# Nanobody substitutions against a Hyphomicrobiales lysozyme

The target is a lysozyme from Hyphomicrobiales, possibly just one domain of it: MRKCLAAPDAVPDKPYVAFLSLSYNIGTGAFCGSTVARRANAGDFRGACNAIPMWNRAGGQVVPGLINRRADEQRLCLEGTR

Starting nanobody (VHH), numbered sequentially along the chain: QVQLVETGGGLVQPGGSLKLSCAASGSIVRFYLMGWYRQAPGKQRELVATMSDGSVIDSEDSVKGRFTISRDNAKNTVYLQMNSLKPEDTAVYYCNAISSDPGGTEYWGQGTQVTVSS

Co-folded model of the target and the binder:
Amino acid sequence: MRKCLAAPDAVPDKPYVAFLSLSYNIGTGAFCGSTVARRANAGDFRGACNAIPMWNRAGGQVVPGLINRRADEQRLCLEGTR
Amino acid sequence: QVQLVETGGGLVQPGGSLKLSCAASGSIVRFYLMGWYRQAPGKQRELVATMSDGSVIDSEDSVKGRFTISRDNAKNTVYLQMNSLKPEDTAVYYCNAISSDPGGTEYWGQGTQVTVSS
């Protein structure tokens, strides 16, 4: 996950934990190519948090468990932007 | 090529209302996120509101209760109803959209000026 971030030590703690949780679940390669990583690297952590829910599919299907996990990750992430 | 086109900006008195529209043209791309950002002179671009295809995801605290985001998914169009406008709402308002693929392509409109002045 840190390899995908231009300035990993500048990421606030709660967004960092949320990004780590997402990256663990979807894989580092997918995280590197994600809107989450792109917005984080542009310094838009709030926008990065709001892109987390896009990752709600497995095998081409929306998975309710992923919806719930993404919502928890997003909530934690947003807490760290305010 | 996908183009986002904003309309509805203009000059309005404090307390007034405007409705912004942003339509995607030239594509069959499906969007997960659509939303509005704004940039006042000398300031960084900031989020106003963003929504998924089914619900509002986030909005700036200073606009809550005054601005309402909505969208028409069949038309690939997002709206911003702005009520009780204040001089501090003066900015260029940009449409933003992200395609539904998880790696999502990000699109921006050209912006529309909103000026709130007596």
């Amino acid at each position: 996950m840190r390899k995908c971030l231009a300035a990993p030590d500048a990421v606030p703690d709660k967004p960092y934990v949320a990004f780590l949780s997402l990256s663990y679940n979807i894989g580092t390669g997918a995280f590197c190519g994600s809107t989450v990583a792109r917005r984080a690297n542009a310094g838009d952590f709030r926008g990065a948090c709001n892109a987390i829910p896009m990752w709600n599919r497995a095998g081409g299907q929306v998975v309710p468990g992923l919806i719930n996990r993404r919502a928890d990750e997003q909530r934690l992430c947003l807490e760290g932007t305010r | 090529q996908v183009q986002l086109v904003e309309t509805g900006g203009g000059l309005v008195q404090p307390g007034g209302s405007l409705k912004l529209s942003c339509a995607a043209s030239g594509s069959i791309v499906r969007f997960y996120l659509m939303g509005w950002y704004r940039q006042a002179p000398g300031k960084q671009r900031e989020l106003v509101a963003t929504m998924s295809d089914g619900s509002v995801i986030d909005s700036e605290d200073s606009v809550k209760g005054r601005f309402t985001i909505s969208r028409d998914n069949a038309k690939n169009t997002v709206y911003l109803q702005m009520n009780s406008l204040k001089p501090e709402d003066t900015a260029v308002y940009y449409c933003n959209a992200i395609s539904s693929d998880p790696g999502g392509t990000e699109y921006w409109g050209q912006g529309t000026q909103v000026t709130v002045s007596s």

All structures and binding effects here are computed rather than measured, so they may be mistaken.

## 1. Asp58Tyr

Asp58Tyr versus the starting design, on predicted binding: advantage to the starting design. The substitution replaces a small acid in CDR2 with a large, neutral aromatic. Neither molecule settles into a reliable position on the target, so contacts cannot explain the difference. The starting design remains the parent, meaning the best design so far and the basis of the next variant.

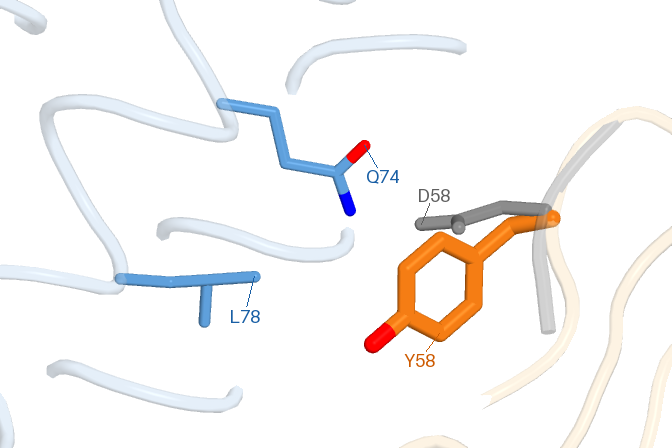
Asp58Tyr near Gln74 and Leu78, with the old binder overlaid on the new pose, the old side chain gray, the new one orange and target residues blue. These views use one predicted model apiece and draw its polar contacts as dashes; the text goes by what most predictions agree on, which may be fewer bonds.

## 2. Glu106Ala

Predicted affinity following Glu106Ala turns out lower. This removes a negative charge from CDR3 and leaves only a methyl group. The binding mode is still uncertain, so the loss cannot be traced to a particular interaction. Glu106 stays.

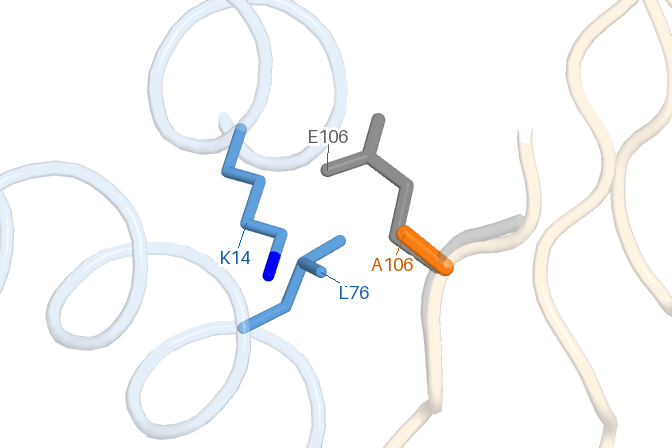
Glu106Ala near target Lys14 and Leu76, with the old binder overlaid on the new pose.

## 3. Ser55Arg + Glu106Asp

The likely effect of Ser55Arg + Glu106Asp is that binding gets neither stronger nor weaker. In the variant, Asp106 forms a salt bridge with target Arg39, while Arg55 in CDR2 finds no lasting partner. Both substitutions could be neutral, or they could cancel out. Neither is carried forward.

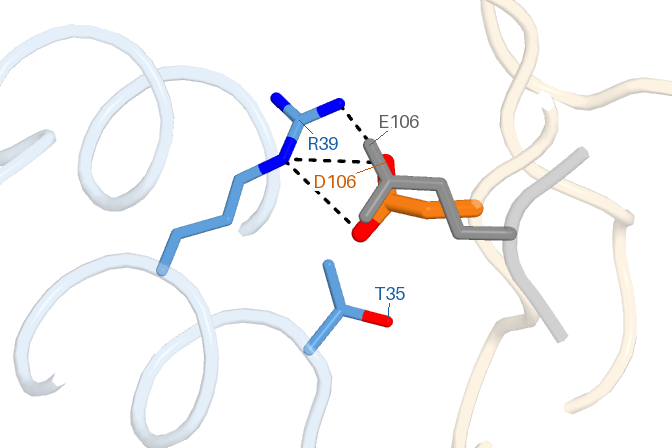
Glu106Asp with target Thr35 and Arg39.

## 4. Ser52Phe

The modelled interaction of the Ser52Phe variant gains strength over the parent. Where the parent has no well-defined pose, the variant rests its new CDR2 ring against target Pro53 and Met54. Proline and methionine offer nonpolar surfaces that an aromatic can cover far better than serine can, which plausibly anchors the nanobody. This becomes the parent.

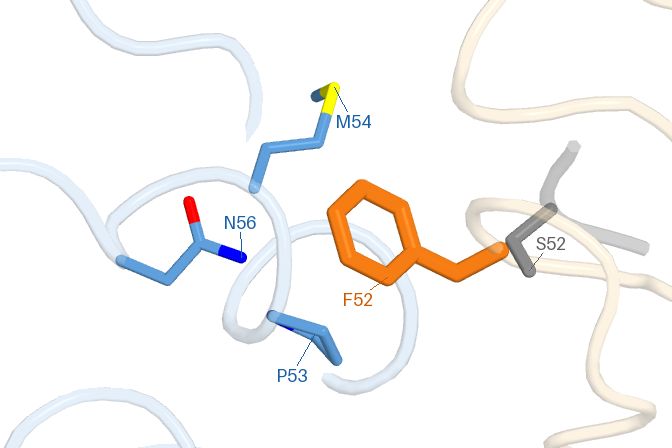
Ser52Phe with target Pro53, Met54 and Asn56.

## 5. Ile28Ser + Ile98Leu

Ile28Ser + Ile98Leu versus the parent, on predicted binding: advantage to the variant. Position 28 in CDR1 makes no consistent contact as either residue. In CDR3, Ile98 lies against target Met54, whereas Leu98 reaches Thr35 as well, although binder Leu33 loses touch with target Ala51.

Leucine branches farther from the backbone than isoleucine and may fit this spot better. The substitutions arrive together, so that credit is tentative. Both are kept.

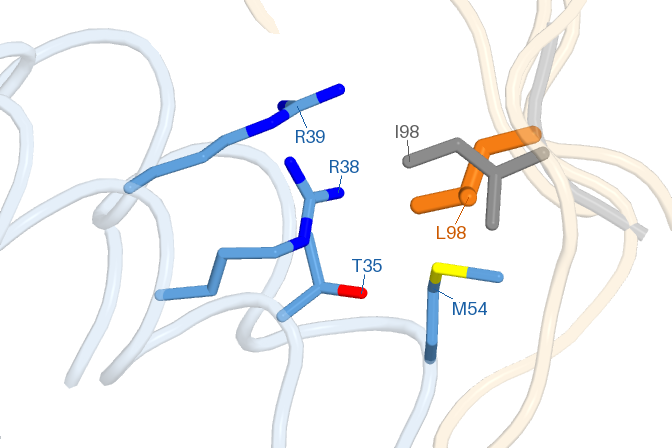
Ile98Leu with target Thr35, Arg38, Arg39 and Met54.

## 6. Asp101Tyr + Glu106Asp

Computed affinity following Asp101Tyr + Glu106Asp turns out lower. In the parent, Asp101 of CDR3 nestles against target Ser34, Thr35, Met54 and Trp55, hydrogen bonding to Trp55 and to both the backbone and side chain of Thr35. Tyr101 holds none of this.

Asp106 pairs with target Arg38 and Arg39 just as glutamate does, and the backbone of binder Gly104 gains a hydrogen bond to Arg38. That makes the tyrosine the likelier culprit, probably too bulky for a tight polar site. The parent stands.

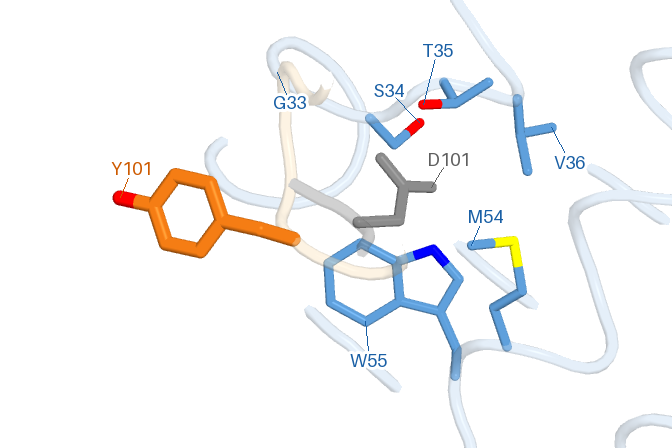
Asp101Tyr with target Ser34, Thr35, Met54 and Trp55.

## 7. Leu33Ser

The expected effect of Leu33Ser is that binding gets weaker. This CDR1 position touches target Met54 with either side chain, but serine offers much less nonpolar surface. Binder Asp101 also slips away from target Ser34 and Met54, while binder Gly104 picks up a backbone hydrogen bond to target Arg38. My reading is that leucine both covers the methionine and helps seat CDR3. Leu33 is retained.

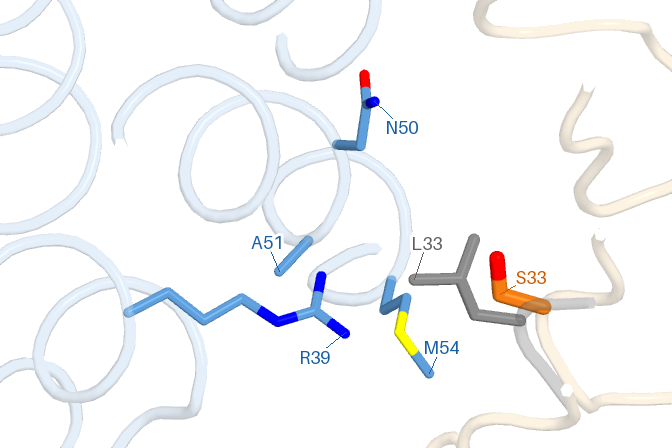
Leu33Ser with target Arg39, Asn50, Ala51 and Met54.

## 8. Gly54Asp + Ser100Arg

The predicted interaction of the Gly54Asp + Ser100Arg variant gains strength over the parent. Binder position 54 in CDR2 has no stable contact before or after. In CDR3, Ser100 only grazes target Thr35 and Met54, but Arg100 lies along Met54 and Arg57 and hydrogen bonds to Asn56 and the Met54 backbone.

Arginine's reach and hydrogen bond donors apparently outweigh the nearby positive charge of target Arg57, though a contribution from Asp54 cannot be excluded. Elsewhere, binder Ile57 gains packing on target Pro53, while binder Leu47, Asp101 and Pro102 lose theirs on Arg46, Met54 and Trp55, respectively. Both substitutions join the parent.

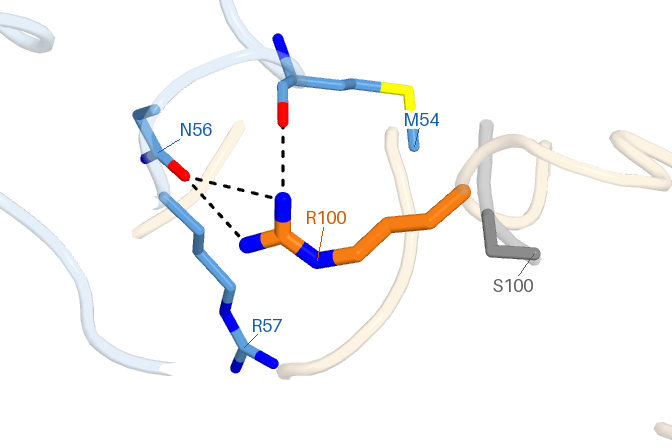
Ser100Arg with target Met54, Asn56 and Arg57.

## 9. Glu106Tyr

Glu106Tyr versus the parent, on predicted binding: a large advantage to the parent. Glu106 forms a salt bridge with target Arg39, and with tyrosine there the nanobody no longer docks convincingly. Since alanine also does worse, the simplest inference is that this arginine-bearing helix wants a negative charge opposite it. The variant is dropped.

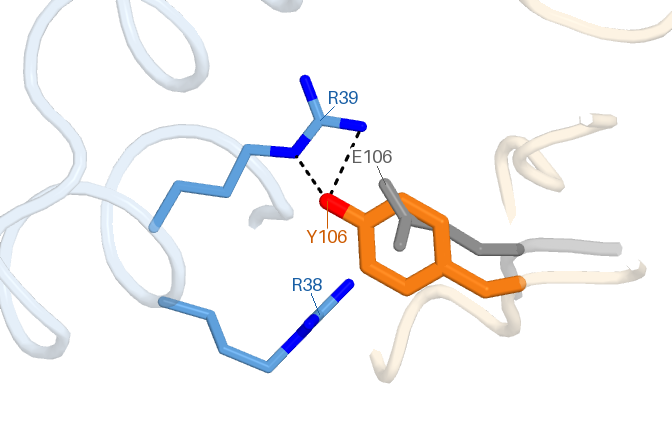
Glu106Tyr with target Arg38 and Arg39.

## 10. Phe52Tyr

Predicted affinity following Phe52Tyr turns out about unchanged. The ring still covers target Pro53 and Met54, and the added hydroxyl hydrogen bonds to target Arg57. However, binder Arg100 loses its hydrogen bonds to Asn56 and the Met54 backbone, and binder Thr50 comes off target Asn50. The gain and losses seem to balance, so a new hydrogen bond need not be a net benefit. Phe52 stays.

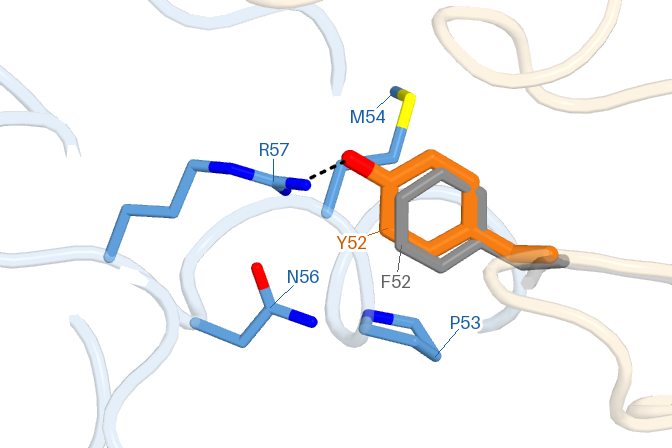
Phe52Tyr with target Pro53, Met54, Asn56 and Arg57.

## 11. Leu98Trp + Glu106Tyr

The likely effect of Leu98Trp + Glu106Tyr is that binding gets much weaker. The parent has Leu98 against target Thr35 and Met54 and Glu106 paired with Arg39, while the variant has no dependable pose. Tryptophan may crowd the leucine's site, but Glu106Tyr alone already causes a large predicted loss, so this says little about position 98. Neither is kept.

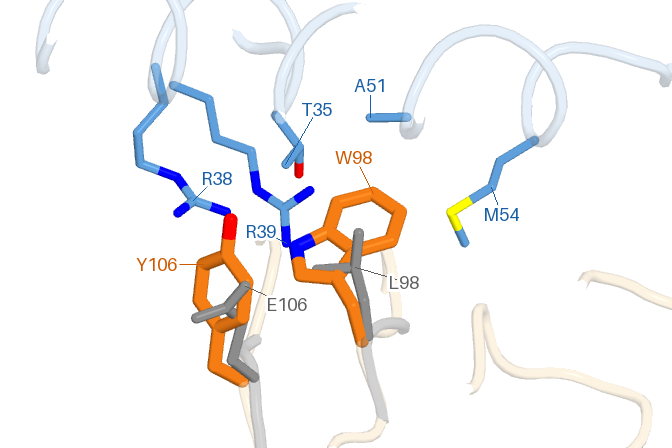
Leu98Trp + Glu106Tyr overlaid on the parent's pose, with target Thr35, Arg38, Arg39 and Met54.

## 12. Leu98Ile + Arg100Ser

The modelled interaction of the Leu98Ile + Arg100Ser variant loses strength against the parent. Both positions revert to their starting residues. Ile98 keeps target Thr35 but lets go of Met54, and Ser100 merely brushes Met54, without arginine's hydrogen bonds or its packing on target Arg57.

Binder Leu33 and Pro102 regain target Ala51 and Trp55, and binder Gly103 forms a backbone hydrogen bond with target Gly33, apparently without making up the difference. At least one of Leu98 and Arg100 seems to matter, and both stay.

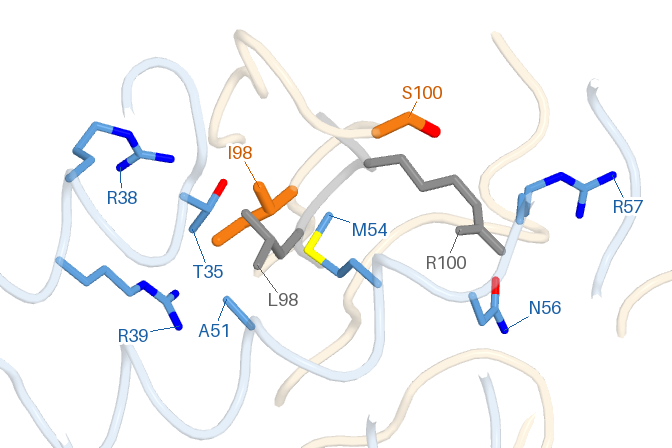
Leu98Ile + Arg100Ser with target Thr35, Met54, Asn56 and Arg57.

## 13. Glu106Asp

Glu106Asp versus the parent, on predicted binding: advantage to the variant. Glutamate in this parent pairs only with target Arg39, whereas aspartate engages Arg38 too, though binder Ile57 loses its packing on target Pro53. The shorter side chain may hold the same charge in a better place between the arginines.

In variants 3 and 6 this substitution has company and a different parent, so its own effect cannot be read there. Here it is isolated, and it is carried forward.

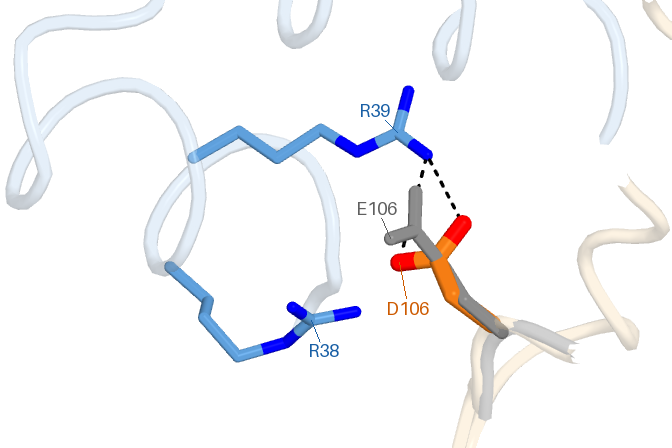
Glu106Asp with target Arg38 and Arg39.

## 14. Phe52Ile + Ile57Gly

Computed affinity following Phe52Ile + Ile57Gly turns out far lower. Ile52 still touches target Pro53 and Met54. Binder Ile57, however, packs against target Asn50 and hydrogen bonds through its backbone to Gln74, while Gly57 is left just skimming Gln74.

The disturbance spreads: binder Leu33, Thr50 and Asp58 lose their interactions with target Met54, Asn50 and Arg46, respectively. Binder Leu47 now meets Asn50, and binder Asp53 bonds with target Asn56 and Arg57. Glycine's flexibility may loosen CDR2, but the missing aromatic could also contribute. The parent is unchanged.

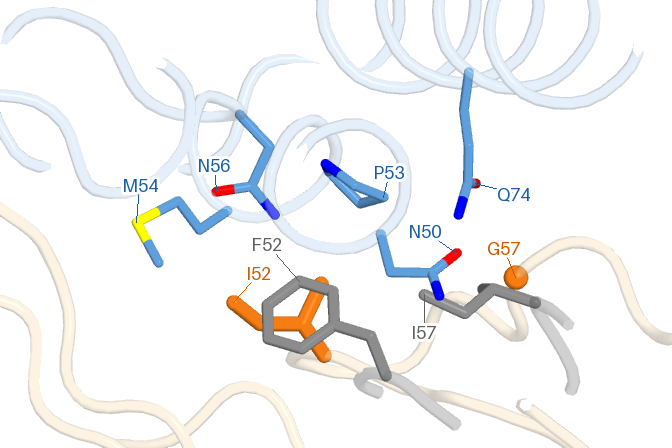
Phe52Ile + Ile57Gly with target Asn50, Pro53, Met54 and Gln74.

## 15. Asp101Ser

The expected effect of Asp101Ser is that binding gets much weaker. Serine hardly reaches target Thr35, giving up aspartate's hydrogen bonds to Thr35 and Trp55 and its fit against Ser34. The neighbors suffer too, with binder Leu98 leaving target Met54 and Arg100 leaving Asn56 and Arg57.

New contacts from binder Asp53, Ile57 and Leu98 to target Asn56, Pro53 and Arg39, respectively, do not appear to compensate. Asp101 seems to hold much of CDR3 in place, and it stays.

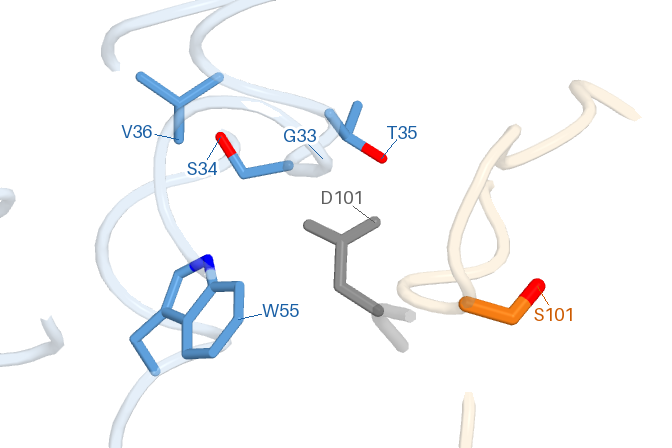
Asp101Ser with target Ser34, Thr35 and Trp55.

## 16. Leu33His + Leu98Lys

The predicted interaction of the Leu33His + Leu98Lys variant loses a great deal of strength against the parent. Both leucines lie against target Met54, with Leu98 also on Thr35, and the variant has no trustworthy binding mode. Polar groups are costly to bury against methionine, and lysine would bring a positive charge near target Arg38 and Arg39. Either substitution could be responsible, and both are discarded.

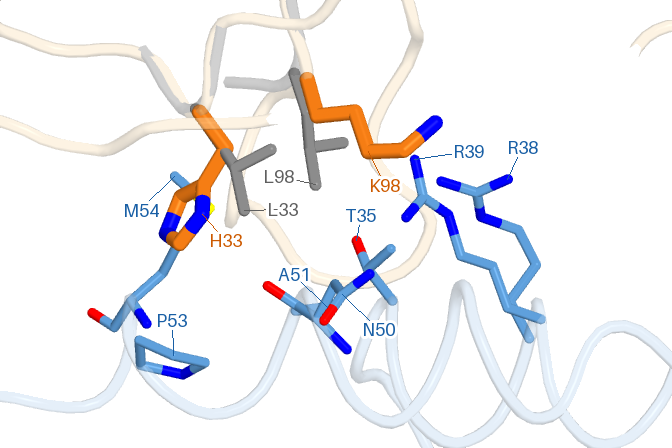
Leu33His + Leu98Lys overlaid on the parent's pose, with target Thr35, Arg38, Arg39 and Met54.

## 17. Asp101Asn

Asp101Asn versus the parent, on predicted binding: a large advantage to the parent. Asparagine is nearly the same shape as aspartate, yet it loses the hydrogen bonds to target Thr35 and Trp55 and keeps only a glancing contact with Thr35. Binder Arg100 loses its hydrogen bonds as well, and binder Thr50 leaves target Asn50, while binder Asp53 gains target Asn56 and Arg57 and binder Ile57 gains Pro53.

Taken with tyrosine and serine, this suggests that the site needs a carboxylate. Its charged oxygens are strong hydrogen bond acceptors, and asparagine trades one for a donor. Asp101 is retained.

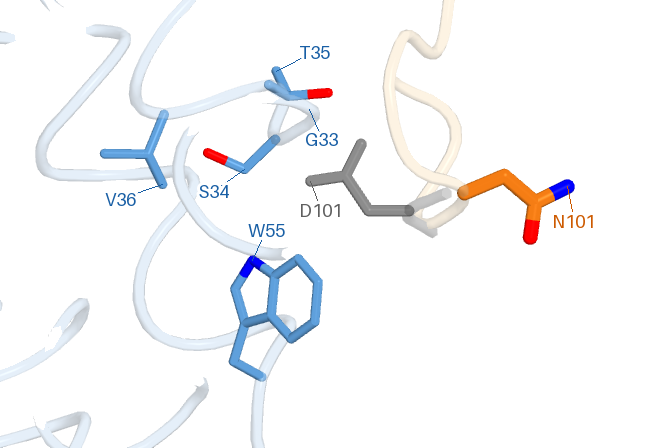
Asp101Asn with target Ser34, Thr35 and Trp55.

## 18. Arg100Thr

Predicted affinity following Arg100Thr turns out lower. Threonine still packs against target Met54, but it makes neither arginine's contact with Arg57 nor its hydrogen bonds to Asn56 and the Met54 backbone. Binder Asp53 bonds to Asn56 instead. This single substitution supports a real contribution from Arg100, whose reach appears to be worth the nearby like charge. The parent stands.

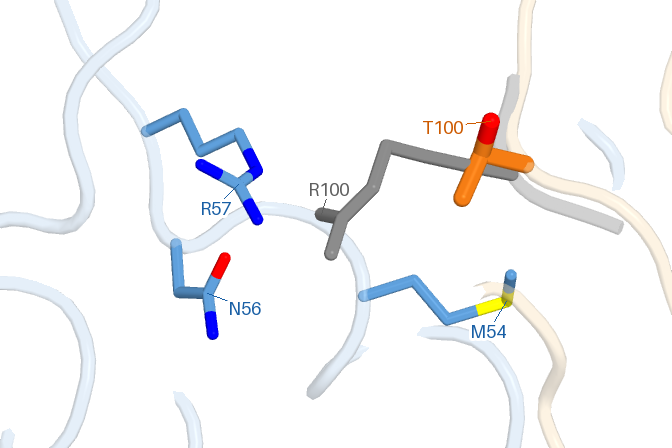
Arg100Thr with target Met54, Asn56 and Arg57.

## 19. Leu33Asp + Asp58Leu

The likely effect of Leu33Asp + Asp58Leu is that binding gets much weaker. In the parent, Leu33 covers target Met54, while Asp58 forms a salt bridge with Arg46, hydrogen bonds to Asn50 and packs against Asn50 and Leu78. The variant has no clear pose. It would put a charge against nonpolar surface and a hydrocarbon where a charge is paired, and these effects cannot be separated. Neither is kept.

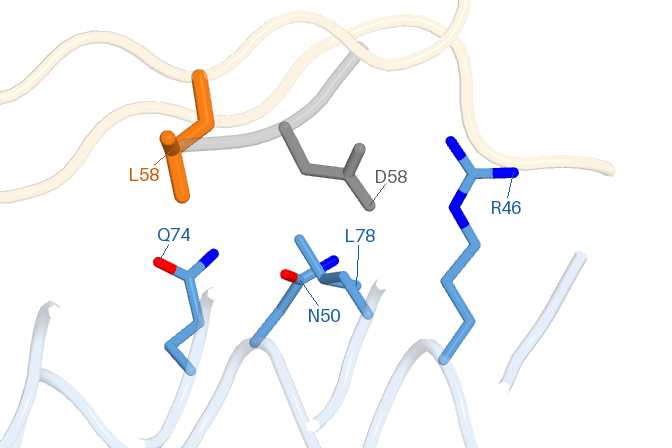
Asp58Leu overlaid on the parent's pose, with target Arg46, Asn50, Gln74 and Leu78.

## What this target wants

The best design is variant 13, carrying Ile28Ser + Ser52Phe + Gly54Asp + Ile98Leu + Ser100Arg + Glu106Asp: QVQLVETGGGLVQPGGSLKLSCAASGSSVRFYLMGWYRQAPGKQRELVATMFDDSVIDSEDSVKGRFTISRDNAKNTVYLQMNSLKPEDTAVYYCNALSRDPGGTDYWGQGTQVTVSS

It is predicted to bind far better than the starting design, with moderate confidence in the modelled interface.

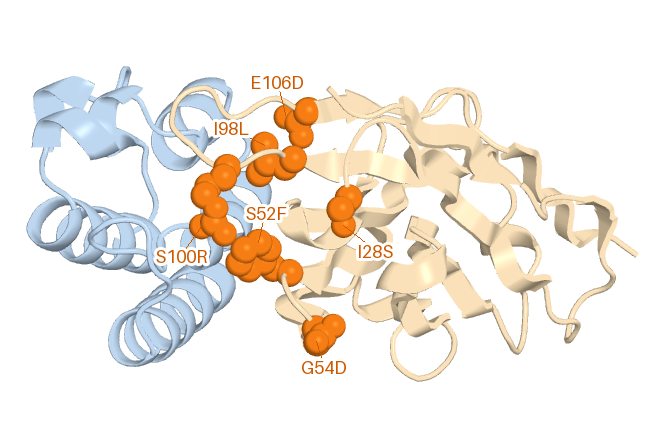
The final complex, with the target pale blue, the binder pale orange and side chains that differ from the start as orange spheres.

The predictions favor nonpolar cover around target Met54, supplied by binder Leu33, Leu98 and an aromatic at 52, where phenylalanine and tyrosine do about equally well. Beside this patch, they favor the long reach of Arg100 toward target Asn56 and the Met54 backbone.

They also favor well-placed acids. Binder Asp101, facing target Thr35 and Trp55, tolerates none of the replacements tried. Position 106 does best as aspartate opposite target Arg38 and Arg39. Binder Asp58, framework Glu60 and the Ser59 backbone engage target Arg46, with binder Thr50 and Ile57 resting on target Asn50, although support for these is less direct. Ser28 and Asp54 have no demonstrated role.

The changes to avoid, on these predictions, are neutralizing the acids, shortening Arg100 and putting polar side chains at 33 or, less certainly, at 98. Glycine at 57 is also suspect, though it is only tried in combination.